The target is a polyketide cyclase/dehydrase.

Target sequence: MPTESRHLTVSIERPADRVYAYVRDPAHLPEWAAGLAAGIRRERGEWVADSPMGRVLVRFVPVNEYGVLDHDVVLPDGTTTTNPVRVLADGADSEVVFTLRRQPGTTDEAFAADAEAITADLATLKRVLEAD

Starting minibinder: SGFFGFGVPASLLTKEEAIRQLKWILKLIKHYLKNMDSPKYKHKRDSYIRYLKSLKELYEKVGDDLDEDVKKQSEKYIEIYKKLMQ

Structure prediction before any mutation:
Amino acid sequence: MPTESRHLTVSIERPADRVYAYVRDPAHLPEWAAGLAAGIRRERGEWVADSPMGRVLVRFVPVNEYGVLDHDVVLPDGTTTTNPVRVLADGADSEVVFTLRRQPGTTDEAFAADAEAITADLATLKRVLEAD
Amino acid sequence: SGFFGFGVPASLLTKEEAIRQLKWILKLIKHYLKNMDSPKYKHKRDSYIRYLKSLKELYEKVGDDLDEDVKKQSEKYIEIYKKLMQ
């Protein structure tokens, strides 16, 4: 059965290459991802953050020309969530698409709460980028 | 869900999970208040409001199970939230 998904979007009044360059650098995550406000750090070639679930790893796909910002979040027990993310050109502006996938066992209430949290983070990303 | 979606409703957490989440949110609130005047944090007021709301919900679930210093700190921030929502 296909995984249920929601595609959460934000329009950003900046060129796609500028949006991509900002988001691809994990050091920027604390600036717009509310759950990572306490920081992320580079340790032995990995990007590492502390969380209430323990020490998590964040792994982005290699730098590319196609606006792909897919990344894995890896929990201490090895459980891995993949978040597909795209930066799409819209003339001189951009659209960022975050694909939220329902994890096994997630209730409708929890899934909606995840969607609200990600939508809020995308709004912060817009504010950060448009303030430059 | 990823680390970006920290806003799991308190009703869906065990008591132990809720206490861990509450302590984490207290850390996030302290970090914001320490840094709120810096350029890095000027766009994060909405996140701060979200932290306060989550703290209040978690405190409603597990407040009686908290150490006294954690309880007092939580109540201080919840009072701030209540004033903001007036």

All structures and outcomes here are computed predictions, and none has been tested experimentally.

## Step 1: Leu12 and Arg50

Q: Binder loop residue Leu12 rests against target Glu109 and Ala110. Arg50, in the binder's second helix, touches target Ala120 and forms a salt bridge with Asp121. What follows from swapping leucine 12 to histidine and arginine 50 to lysine?

A: Predicted affinity is far lower, so the starting design remains the parent sequence. No reliable binding arrangement emerges, and either swap could be responsible.

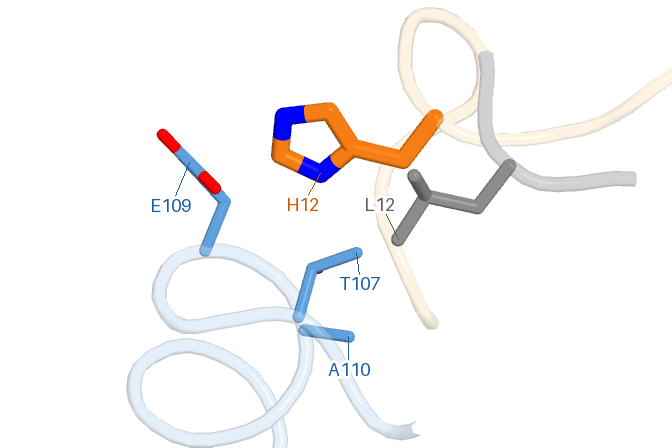
Leucine 12 to histidine near target Thr107, Glu109 and Ala110, with the old side chain gray, the new one orange and target residues blue. Each close-up shows one of several predicted models, with close polar atoms joined by dashes; the text goes by what most predictions agree on, which may be fewer bonds.

## Step 2: Tyr51

Q: Tyr51, in the binder's second helix, lies against target Ala34 and hydrogen-bonds to its backbone. How does tyrosine 51 to glutamate fare?

A: It is predicted to be strongly deleterious and is dropped. The complex cannot be modelled with confidence. Glutamate probably replaces neither the ring's packing nor the hydroxyl's hydrogen bond.

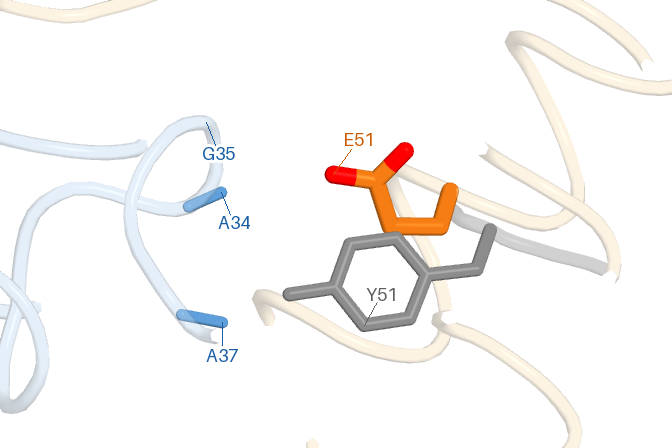
Tyrosine 51 to glutamate near target Ala34, Gly35 and Ala37.

## Step 3: Phe3 and Arg20

Q: Binder loop residue Phe3 contacts target Leu36, while Arg20, in the first helix, grazes target Pro52. What about phenylalanine 3 to tryptophan with arginine 20 to valine?

A: Predicted affinity is much higher, and both swaps enter the parent sequence. Trp3 meets target Ala33 and Phe98, and Val20 sits against Pro52. Both plausibly improve nonpolar packing, though their contributions cannot be separated.

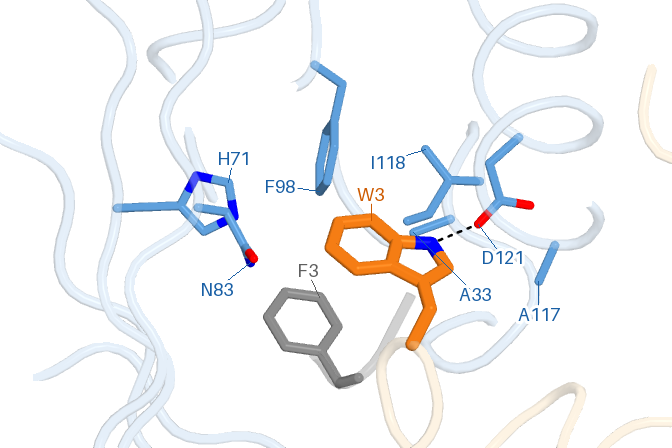
Phenylalanine 3 to tryptophan near target Ala33, Phe98, Ile118 and Asp121.

## Step 4: Gly5

Q: Binder loop residue Gly5 only brushes target Pro52 and Met53. What does glycine 5 to valine do?

A: The swap is discarded, with predicted affinity far lower. Val5 contacts target Asp114 and Ala117, while binder Trp24 loses target Ala38. A branched side chain may distort a loop that relies on glycine's flexibility.

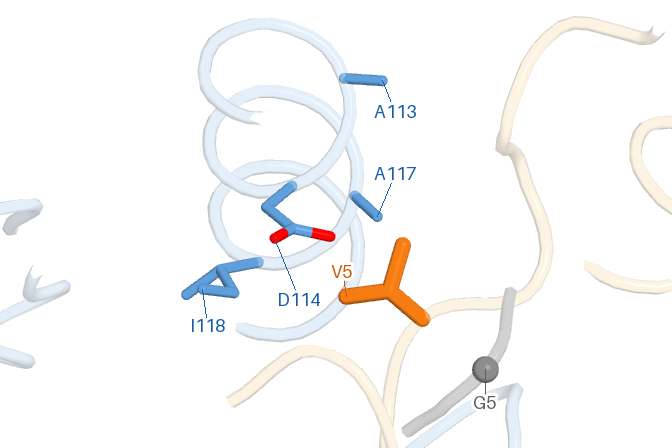
Glycine 5 to valine near target Asp114 and Ala117, with the old binder overlaid on the new pose.

## Step 5: Lys44

Q: Lys44, in the loop before the binder's second helix, hydrogen-bonds to the backbone of target Pro30. Does lysine 44 to histidine matter?

A: It is predicted to be neutral, so Lys44 stays. His44 bonds to the backbones of target Pro30 and Glu31, and binder Tyr41 gains Pro30. Binder Trp24 loses target Ala38, perhaps offsetting these gains.

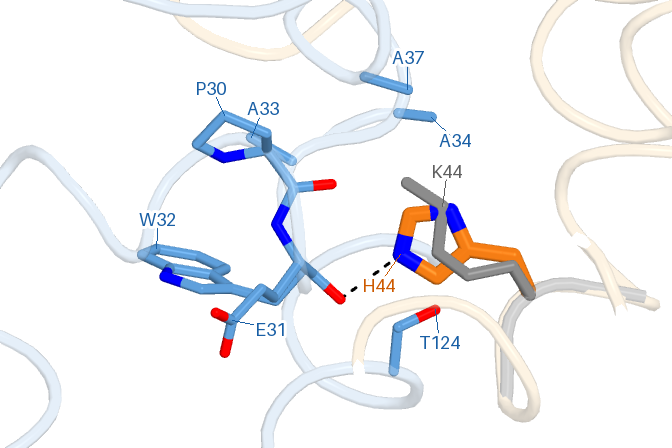
Lysine 44 to histidine near target Pro30 and Glu31.

## Step 6: Trp3 and Gly7

Q: Binder Trp3 touches target Ala33 and Phe98, and Gly7, in the same loop, skims target Ala113 and Ala117. What comes of tryptophan 3 to tyrosine with glycine 7 to aspartate?

A: Predicted affinity is lower, and neither swap is kept. Asp7 contacts target Ala117, but Tyr3 merely grazes Gly35, and binder Leu28 loses target Ala38. The loop seems to be displaced, though by which swap is unclear.

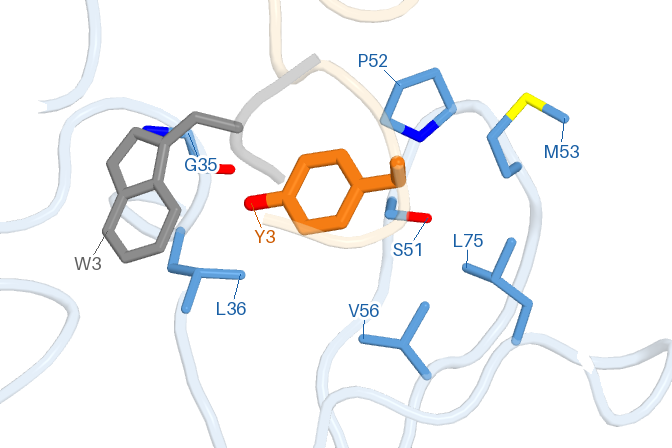
Tryptophan 3 to tyrosine near target Gly35, Leu36 and Pro52, with the old binder overlaid on the new pose.

## Step 7: Arg50

Q: Binder Arg50 touches target Ala120 and pairs with Asp121. What happens with arginine 50 to lysine alone?

A: This swap is predicted to be highly deleterious, and Arg50 stays. Lys50 makes no lasting target contact, and packing shifts elsewhere. Positive charge alone seems insufficient without arginine's reach and broad hydrogen-bonding tip. This could account for step 1, leaving the effect of His12 unknown.

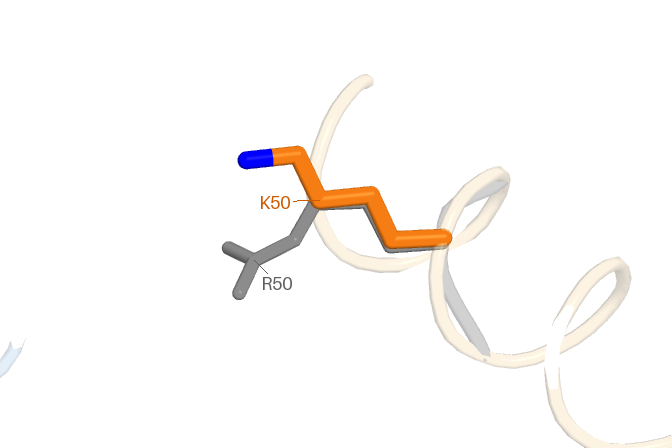
Arginine 50 to lysine, with the old binder overlaid on the new pose and no target residue close enough to draw.

## Step 8: Trp3 and Trp24

Q: Binder Trp3 meets target Ala33 and Phe98. Trp24, in the first helix, covers target Ala38, Asp50, Ser51 and Pro52. How does tryptophan 3 to tyrosine fare with tryptophan 24 to phenylalanine?

A: Predicted affinity is much lower, leaving the parent sequence unchanged. Tyr3 nestles against target Phe98, Ala117 and Ile118 and hydrogen-bonds to Asp114 and Asp121. However, Phe24 misses target Ala38, and binder Val20 loses target Pro52. The cost may lie in the first helix, but the swaps are not separated here.

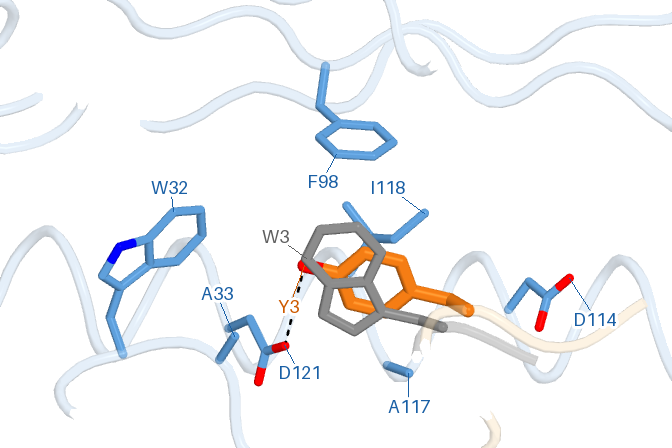
Tryptophan 3 to tyrosine near target Phe98, Asp114, Ile118 and Asp121.

## Step 9: Gly2

Q: The backbone of binder loop residue Gly2 hydrogen-bonds to target Asp114. What is the effect of glycine 2 to glutamate?

A: It is predicted to be severely deleterious and is set aside. No dependable complex is found. The added negative charge may repel target Asp114, or the long side chain may not fit.

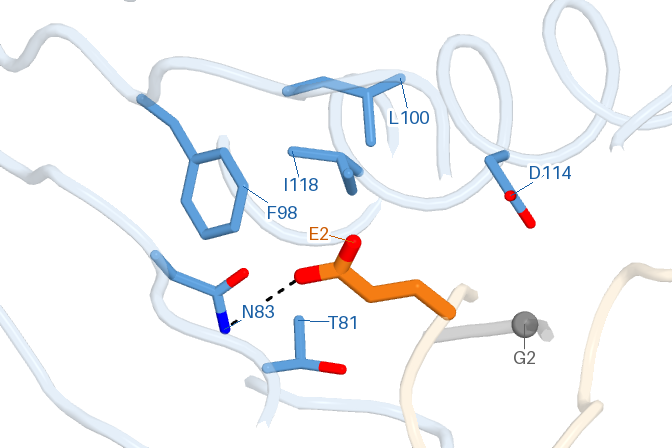
Glycine 2 to glutamate near target Phe98, Leu100, Asp114 and Ile118.

## Step 10: Lys44

Q: Binder Lys44 bonds to the backbone of target Pro30. What about lysine 44 to glutamine?

A: Predicted affinity is higher, and Gln44 joins the parent sequence. It bonds to the backbones of target Pro30 and Glu31, although binder Trp24 loses target Ala38. Histidine makes those bonds too with no predicted gain, so contacts alone do not explain the result. A flexible amide may simply fit better.

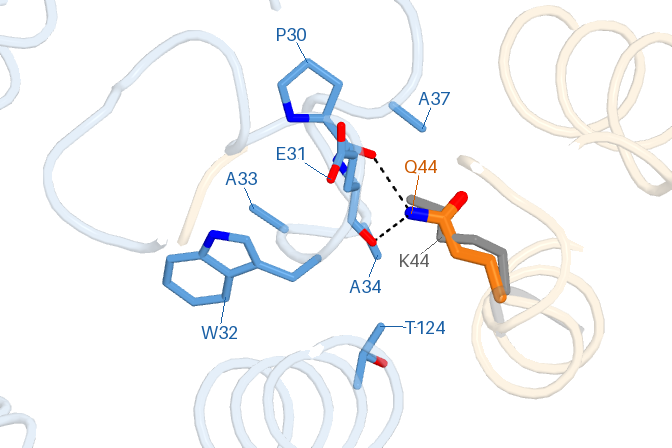
Lysine 44 to glutamine near target Pro30 and Glu31.

## Step 11: Trp24

Q: Binder Trp24 now bonds to the backbone of target Gly35 and lies against Asp50, Ser51 and Pro52. How does tryptophan 24 to tyrosine compare?

A: Predicted affinity is about the same, and Trp24 is retained. Tyr24 preserves those contacts and also bonds to the backbone of target Asp50, while binder Val20 loses target Pro52. A ring bearing a hydrogen-bond donor, which phenylalanine lacks, may be what suits this spot.

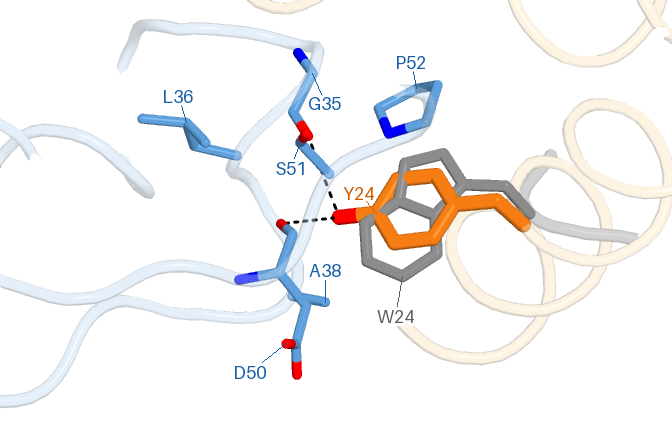
Tryptophan 24 to tyrosine near target Gly35, Asp50, Ser51 and Pro52.

## Step 12: Gly2

Q: Binder Gly2 bonds through its backbone to target Asp114. What does glycine 2 to asparagine do?

A: The swap is predicted to be neutral and is not adopted. Asn2 keeps only faint contact with Asp114, while binder Trp3 gains target Trp32. A side chain seems tolerable here, suggesting that glutamate's difficulty is its charge or length.

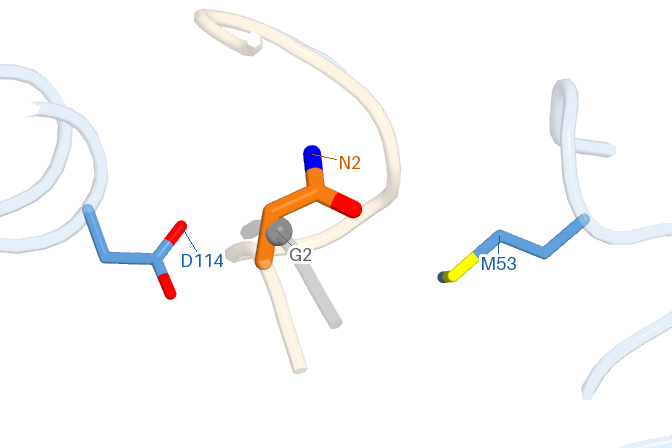
Glycine 2 to asparagine near target Met53 and Asp114.

## Step 13: His43 and Arg50

Q: Binder loop residue His43 touches target Val128 and Ala131, and binder Arg50 contacts target Ala120 and Asp121. What follows from histidine 43 to asparagine with arginine 50 to isoleucine?

A: Predicted affinity is far lower, and both are discarded. Asn43 contacts target Thr124, Arg127 and Val128. Ile50 touches target Glu116 and cannot form the salt bridge. Given step 7, that loss is a likely cause, though Asn43 may contribute.

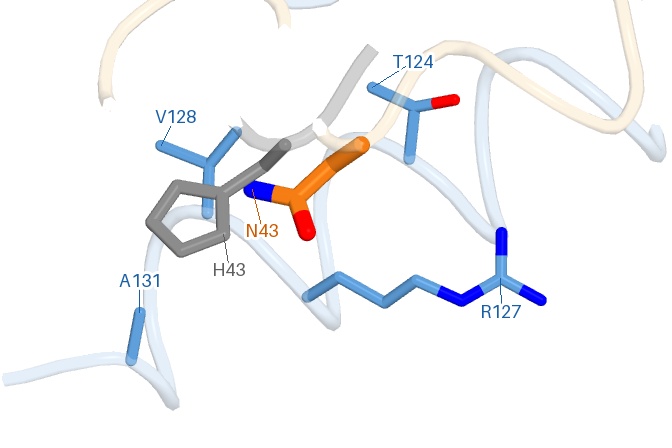
Histidine 43 to asparagine near target Thr124, Arg127, Val128 and Ala131.

## Step 14: Arg50

Q: Binder Arg50 lies against target Ala120 and forms its salt bridge with Asp121. How does arginine 50 to asparagine fare?

A: It is predicted to be strongly deleterious, so arginine remains. Asn50 hardly reaches Ala120, and binder His43 loses target Ala131. Short and uncharged, asparagine apparently cannot take over the link to Asp121.

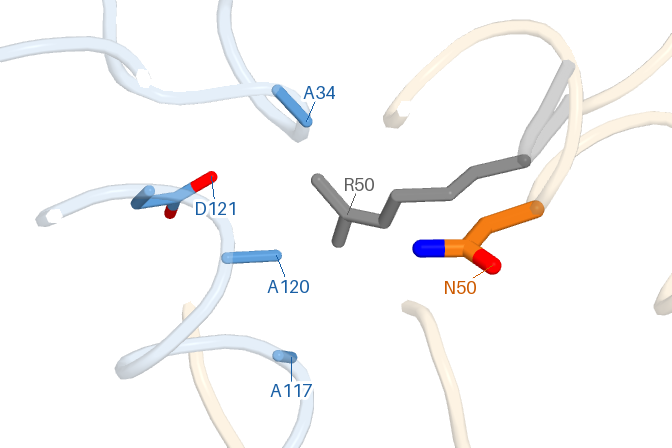
Arginine 50 to asparagine near target Ala120 and Asp121.

## Step 15: Trp3

Q: Binder Trp3 now touches target Phe98 and Ile118 and hydrogen-bonds to Asp121. What happens with tryptophan 3 to tyrosine alone?

A: The swap is predicted to be beneficial, and Tyr3 enters the parent sequence. It keeps those contacts, adds target Ala117, and bonds through its backbone to Asp114. Binder Trp24 also regains target Ala38. A slimmer ring with a hydroxyl probably suits this partly polar pocket. The accompanying swaps may therefore explain steps 6 and 8, although those designs also lack Gln44.

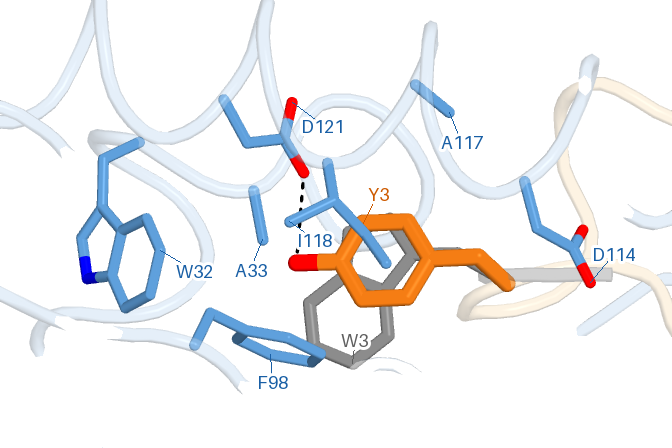
Tryptophan 3 to tyrosine near target Phe98, Asp114, Ala117, Ile118 and Asp121.

## Step 16: Phe6 and Gln44

Q: Binder loop residue Phe6 rests on target Ala34 and Gly35, and binder Gln44 bonds to the backbones of target Pro30 and Glu31. What about phenylalanine 6 to methionine with glutamine 44 to lysine?

A: Predicted affinity is much lower, and the parent sequence stands. No trustworthy placement emerges. Reversing step 10 presumably costs something, but earlier designs tolerate Lys44, so losing the flat Phe6 ring may matter too.

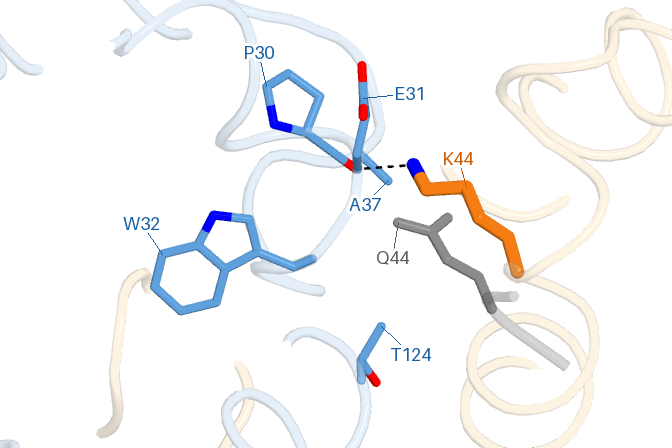
Glutamine 44 to lysine near target Pro30 and Glu31.

## What this target wants

The best design comes from step 15 and carries Tyr3, Val20 and Gln44. Its interface is modelled with confidence, and its predicted affinity is far higher than the starting design's.

Final sequence: SGYFGFGVPASLLTKEEAIVQLKWILKLIKHYLKNMDSPKYKHQRDSYIRYLKSLKELYEKVGDDLDEDVKKQSEKYIEIYKKLMQ

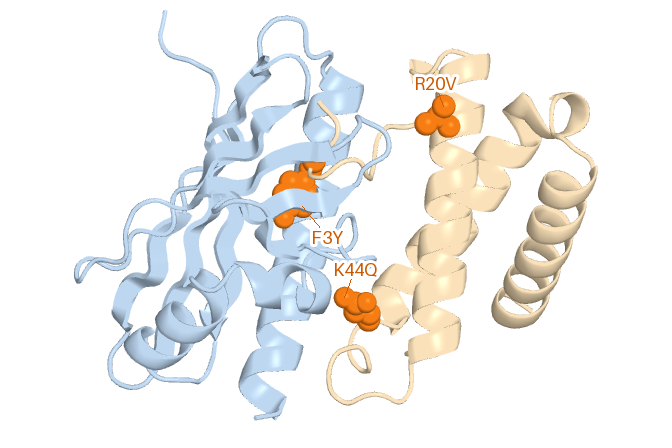
The whole final complex, with the target pale blue, the binder pale orange and side chains that differ from the start as orange spheres.

The predictions favor tyrosine at binder position 3, packed against target Phe98 and Ile118 and bonded to Asp121. They favor arginine at 50 to pair with that same aspartate, and glutamine at 44 for the target backbone at Pro30 and Glu31. Binder position 24 accepts tryptophan or tyrosine against target Asp50 to Pro52, and Tyr51 is worth keeping against target Ala34. Binder Val20 and Phe6 supply nonpolar packing, though neither is tested alone.

In the binder's opening loop, the predictions favor glycine at 5 and glycine or asparagine at 2. They argue against glutamate at 2 or 51, valine at 5, and replacing Arg50, even with lysine.